A tryptophan, the only one at the binding site, marks the largely helical surface considered here on the phage gp6-like head-tail connector protein from Spartinivicinus.

Target sequence: MLELNLVKKHLNIDEEITEDDAYVQVLIEAAIANFESTTQRPLVQDNPTDIAVVITREIEIGLLMLIGHWYNNRESVVIGGVVSELPLSTQTIWNKYRFKSL

Starting minibinder, 94 residues: SKERVRRKIEDALEIIVEHVGQQVINAFDDDGMSVPATLKILKDNFSRQIKRVAKIDEEAAKFLERQAKKAIKQVKKILAPKDPKRKANGEHHH

The predicted pose of the binder on its target:
Amino acid sequence: MLELNLVKKHLNIDEEITEDDAYVQVLIEAAIANFESTTQRPLVQDNPTDIAVVITREIEIGLLMLIGHWYNNRESVVIGGVVSELPLSTQTIWNKYRFKSL
Amino acid sequence: SKERVRRKIEDALEIIVEHVGQQVINAFDDDGMSVPATLKILKDNFSRQIKRVAKIDEEAAKFLERQAKKAIKQVKKILAPKDPKRKANGEHHH
Repeated sequence: MLELNLVKKHLNIDEEITEDDAYVQVLIEAAIANFESTTQRPLVQDNPTDIAVVITREIEIGLLMLIGHWYNNRESVVIGGVVSELPLSTQTIWNKYRFKSL
Repeated sequence: SKERVRRKIEDALEIIVEHVGQQVINAFDDDGMSVPATLKILKDNFSRQIKRVAKIDEEAAKFLERQAKKAIKQVKKILAPKDPKRKANGEHHH
């Protein structure tokens, strides 16, 4: 899926600083989960099923933007139903992959 | 340090659960899905997430599982008044 060091570079985290690696990996999974819940389609590296989406460079960019958004804005999220604003670019990309009538 | 990273992970997982829950509610509203179908999507998404997070950190996966159960209950409460099947008595003022 997304490479950890690519994401760390996007977040301006030096490669040799590893104390947050598990946290960044969780943010990667968070972004994937957002794609899957929004599109109703599993995101896979390869070997797609009928409904699955094989990750593209476009989707990778959307995931990076969402990860960066959460990384920089996580203190503004309130537990129990307050929803952080998603980046417009992420919303636009995700919509291309939704199953819609016509 | 380890405790700080643990707290960051738990905060992120709470954010994940809230965003996933909200996106599924939005899909229900936008796509006209049934409540059972919507809850299935939510549960399937959480199941995949829990498996993936377990490969990173087993304790994080257990925390995510607990949060997912809470979120499923919350989404069910939000969707129940909107269920067209529940409103099949011919009342559409809602």

The binder presents two helices. The first runs past that tryptophan, W70, and the target's Y23 and A30, while the second faces the target's E29, A33 and E36. All structures and binding outcomes are computational estimates, and none has been measured. Each candidate is built on and compared with the reference, the best design so far, which is initially the starting sequence.

## Candidate 1: R52E + I56R

On this prediction, R52E + I56R would make binding much weaker. In the reference's second helix, R52 forms a salt bridge with target E36, and I56 rests on target A22, Q25 and V26. The candidate cannot be placed reliably, so charge repulsion and lost hydrophobic packing are only possible causes.

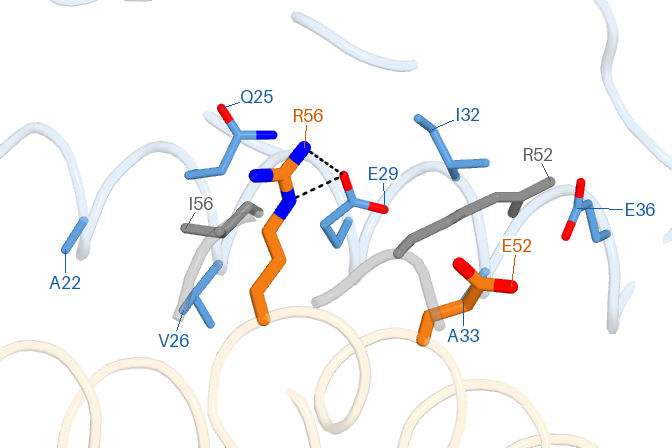
R52E + I56R near target V26, E29 and E36, with old side chains gray, new ones orange and target residues blue. These views use one predicted model apiece and draw its polar contacts as dashes; only those that persist from model to model count as bonds in the text.

## Candidate 2: I9V

Per the model, I9V probably impairs recognition of the target. In the first helix, I9 spans target A22, Y23 and V26, whereas valine retains only Y23. One carbon fewer seems to leave this hydrophobic patch incompletely covered.

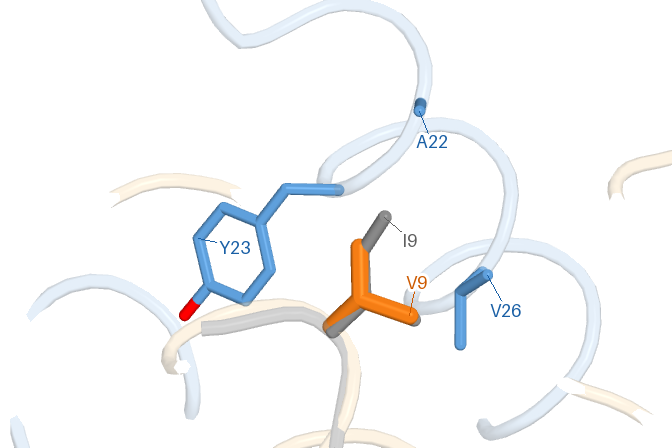
I9V beside target A22, Y23 and V26.

## Candidate 3: V5F

Benchmarked against the reference, V5F ranks far lower for predicted binding. V5, early in the first helix, only grazes target E19 and D20. Phenylalanine lies against target D20, A22 and Y23, while binder I9 loses A22, suggesting that the ring crowds an existing fit.

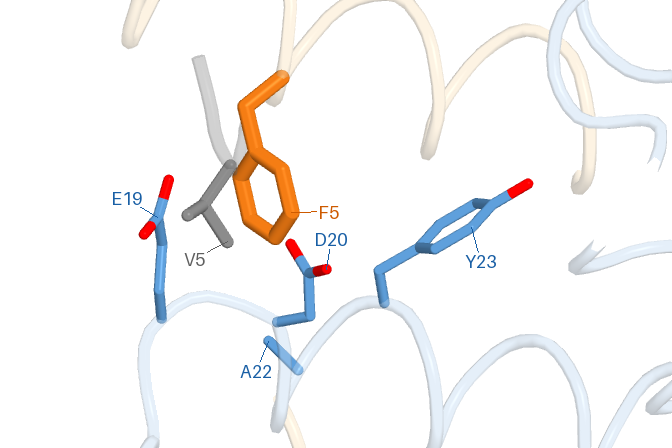
V5F beside target E19, D20, A22 and Y23.

## Candidate 4: A27L + I56M

A27L + I56M is predicted to leave binding about the same. In the first helix, leucine firms up a marginal contact with target Q40. Methionine keeps target Q25 and V26 and exchanges A22 for E29, so another flexible hydrophobic residue appears acceptable at position 56.

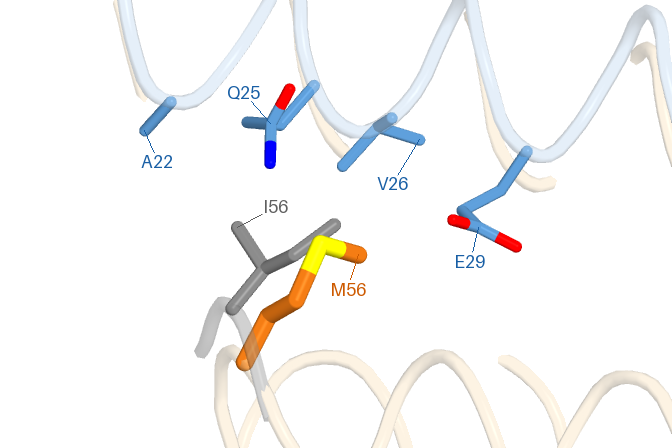
I56M beside target A22, Q25, V26 and E29.

## Candidate 5: I15W

In the model, I15W probably leaves recognition intact. This first-helix position keeps target W70 and adds I79, but the binder shifts and its Q22 leaves target V83. The gains and losses may cancel.

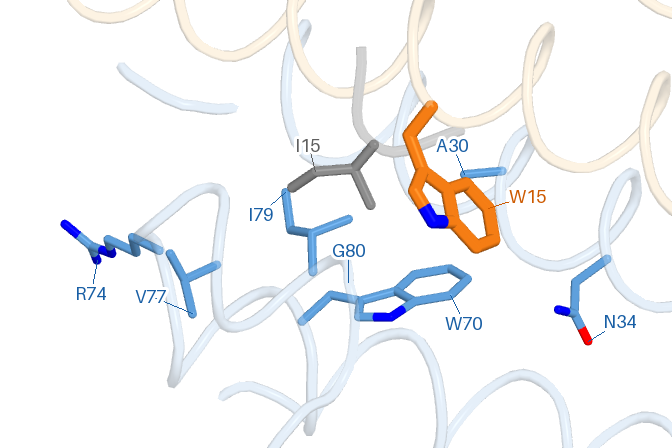
I15W near target W70 and I79.

## Candidate 6: I15E + Q23Y

Against the reference, I15E + Q23Y ranks far lower for modelled binding. Glutamate replaces packing against target W70 with a hydrogen bond. The new tyrosine, further along the first helix, keeps target S37 and T38 and bonds to the T38 backbone, and the pose shifts. Burying a charge could cost more than these bonds return, but neither edit is isolated.

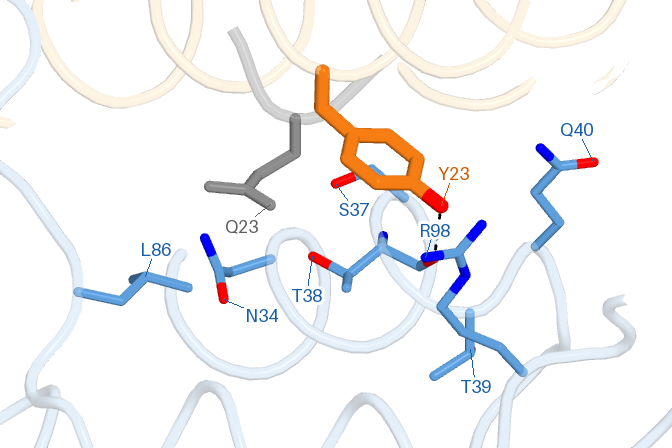
Q23Y near target N34, S37 and T38.

## Candidate 7: N45S + R52M

By this estimate, N45S + R52M would greatly weaken binding. In the reference's second helix, N45 brushes target S37 and R52 pairs with target E36. Losing the positive charge may matter, but no dependable pose emerges to support that explanation.

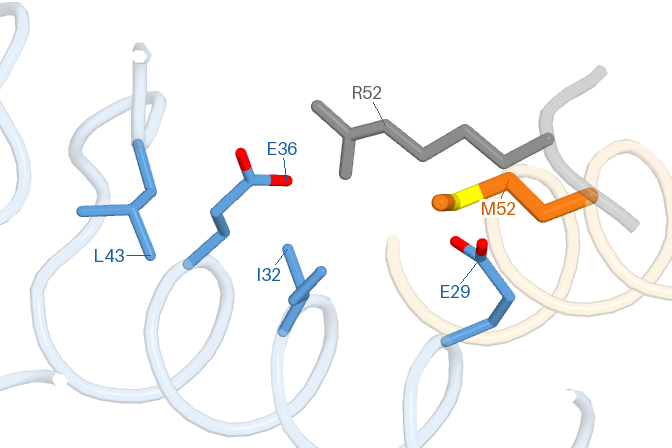
R52M near target E29, I32 and E36.

## Candidate 8: V53F

Per the model, V53F probably impairs recognition severely. Second-helix V53 scarcely reaches target E29, whereas phenylalanine presses on both V26 and E29, and binder Q22 loses target V83. The ring may be too bulky for the helices to sit as before.

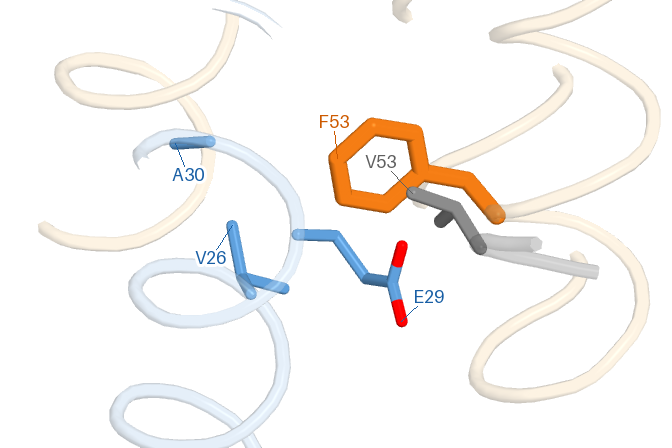
V53F beside target V26, E29 and A30.

## Candidate 9: H19Q + Q49F

Compared with the reference, H19Q + Q49F ranks higher for predicted binding. In the second helix, Q49 contacts only target A33, while phenylalanine covers E29, A30 and A33. First-helix position 19 stays marginal, keeping faint contact with target N34 and W70. The pose shifts, and binder I16 replaces I15 against W70. The small target alanines plausibly leave room for a ring, although the gain belongs to the pair. Both edits enter the reference.

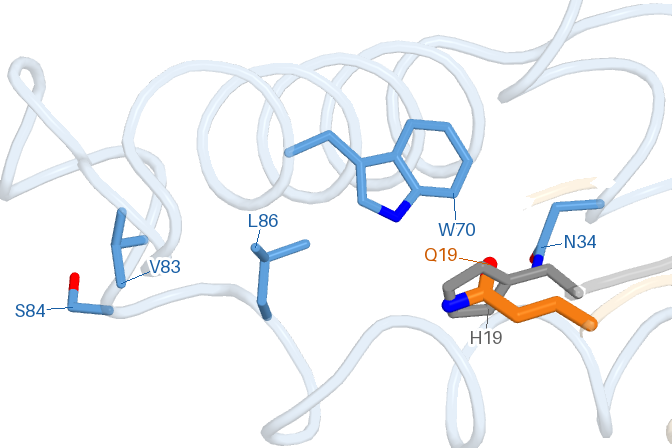
H19Q near target N34, W70, S84 and L86.

## Candidate 10: K8R

On this prediction, K8R would make little difference to binding. In the first helix, arginine preserves lysine's salt bridge to target D20 and its packing against Y23. It adds a bridge to target E75 but also lies against the positive R74, which may offset the benefit.

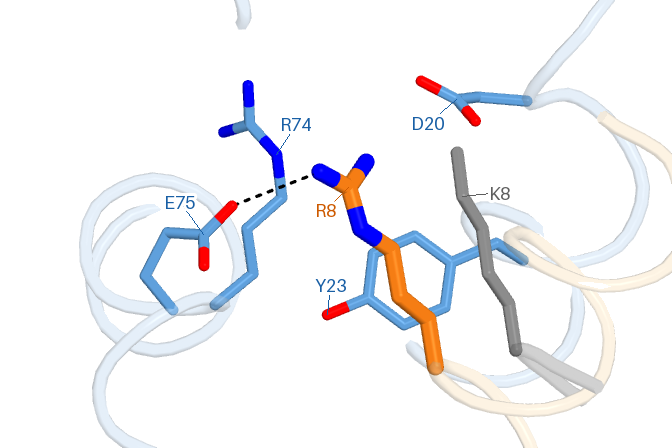
K8R among target D20, Y23, R74 and E75.

## Candidate 11: A27K + R52L

The model suggests that A27K + R52L impairs recognition. Lysine gives up alanine's contact with target Q40 and approaches the like-charged R98. Leucine still rests on target E29 but cannot pair with E36. Either electrostatic change could contribute.

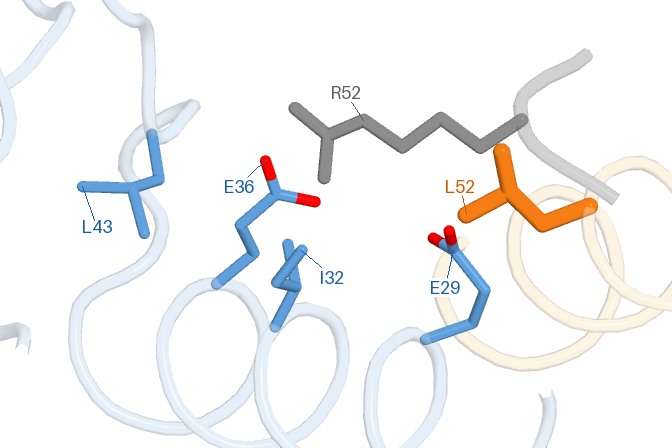
R52L near target E29, I32 and E36.

## Candidate 12: K8R + Q19A

K8R + Q19A ranks about level with the reference for computed binding. Arginine repeats its earlier contacts, and alanine drops the faint ones with target N34 and W70. Since K8R alone is also neutral, the binder's Q19 side chain seems to contribute little.

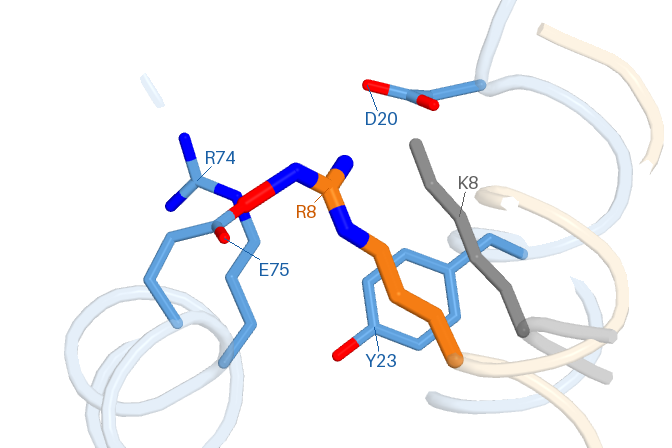
K8R beside target D20, Y23, R74 and E75.

## Candidate 13: S1F

S1F is expected to make binding weaker. The binder's N-terminal serine has a backbone hydrogen bond with target E19, which phenylalanine only skims, and binder V5 also loses its packing there. A large nonpolar ring may be ill suited to this acidic loop.

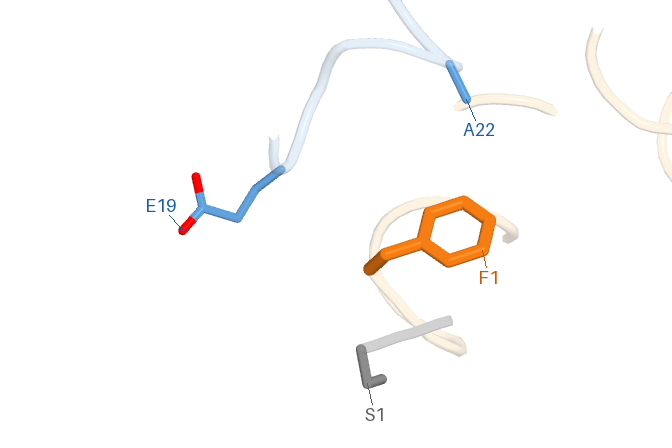
S1F near target E19 and A22.

## Candidate 14: R48N + R52L

Per the model, R48N + R52L probably impairs recognition. The two arginines, a helical turn apart, both form salt bridges with target E36. Asparagine hardly reaches it and leucine retains only target E29, so lost charge pairing is a likely cause. Binder V20 and Q23 also lose packing against target S37.

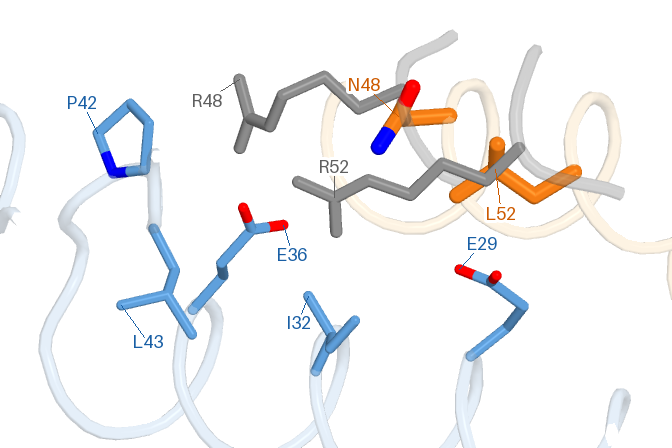
R48N + R52L near target E29 and E36.

## Candidate 15: S1N

Benchmarked against the reference, S1N ranks about equally for predicted binding. Asparagine also forfeits the backbone bond with target E19, while binder R4 gains a salt bridge to target D20. The bond therefore seems dispensable or replaceable, and its loss alone probably does not explain S1F.

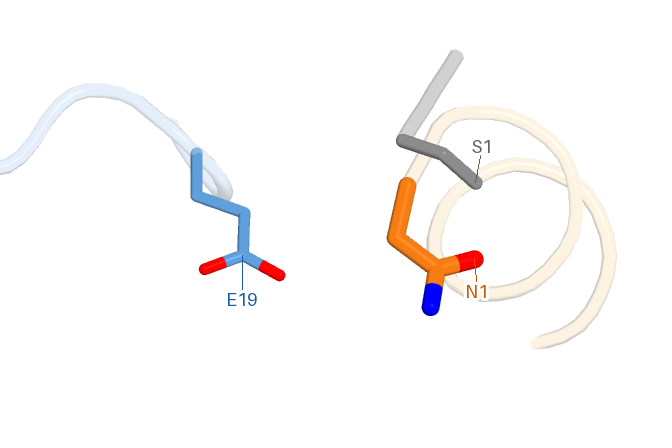
S1N beside target E19.

## Candidate 16: I9Y + N45T

On this prediction, I9Y + N45T would make binding much weaker. Tyrosine keeps target Y23 and V26 but loses A22, and position 45 moves from target S37 to A33. Binder K8 and L13 lose their packing against Y23 and V26, respectively. The ring may disturb its neighbours, though threonine could share responsibility.

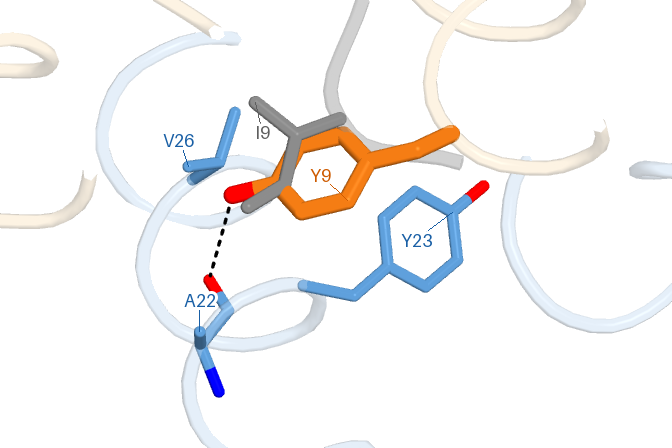
I9Y beside target A22, Y23 and V26.

## Candidate 17: D31A

According to the model, D31A probably leaves recognition intact. Late in the first helix, D31 forms a hydrogen bond with target Q40 and a salt bridge with R98, whereas alanine merely grazes S101. These polar contacts may only just repay the cost of displacing water.

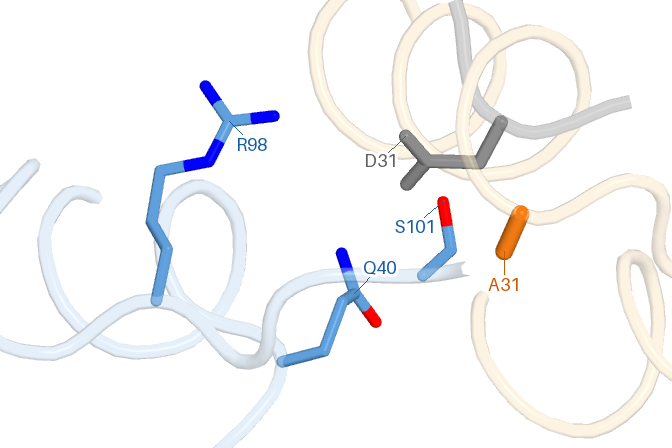
D31A near target Q40, R98 and S101.

## Candidate 18: I41H

Set against the reference, I41H ranks higher for predicted binding. Second-helix I41 hardly meets target Q40. Histidine lies against both S37 and Q40 and hydrogen-bonds to the S37 backbone. A polar ring appears to suit this end of the target helix, despite some lost packing by binder V5, V20 and Q23. The edit is retained.

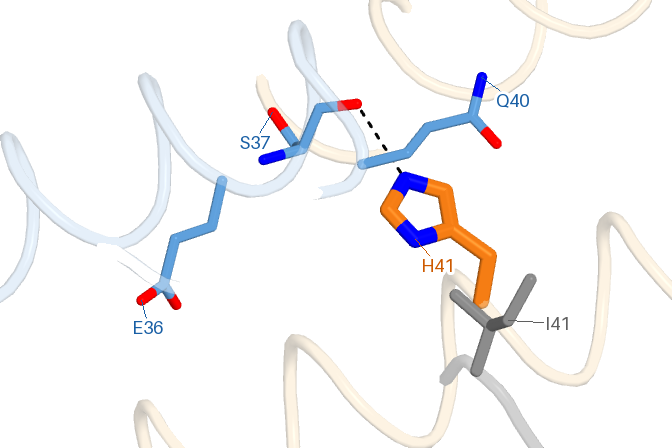
I41H beside target E36, S37 and Q40.

## The preferred interface

The best design carries H19Q + I41H + Q49F. It ranks far above the start for predicted binding, and its interface is modelled with confidence.

Final sequence: SKERVRRKIEDALEIIVEQVGQQVINAFDDDGMSVPATLKHLKDNFSRFIKRVAKIDEEAAKFLERQAKKAIKQVKKILAPKDPKRKANGEHHH

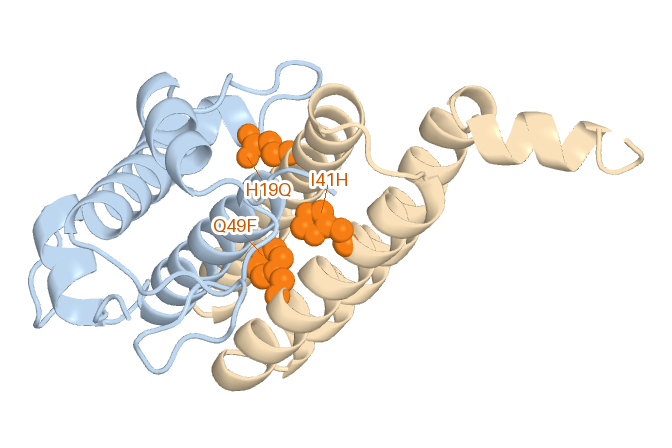
The final complex, with the target pale blue, the binder pale orange and the side chains of H19Q, I41H and Q49F as orange spheres.

The predictions favor a closely fitted hydrophobic centre, with binder I9, L13 and I56 over the target patch around A22, Y23 and V26, and binder I16 against A30 and W70. Isoleucine fares best of the residues tried at position 9. Phenylalanine at 49, introduced together with Q19, is favored over target A30 and A33, but the same ring is best avoided at binder positions 1, 5 and 53.

Around this centre, the predictions favor lysine or arginine at position 8 facing target D20, histidine at 41 bonding to the target's S37 backbone, and arginines at 48 and 52 facing target E36. Every candidate lacking R52 ranks lower, although each carries a second edit. Binder Q19 and D31 appear dispensable, and position 15 accepts isoleucine or tryptophan, whereas I15E + Q23Y is disfavored. On these predictions, the target prefers a binder that covers its hydrophobic patch without crowding, pairs its acidic side chains and hydrogen-bonds to its accessible backbone.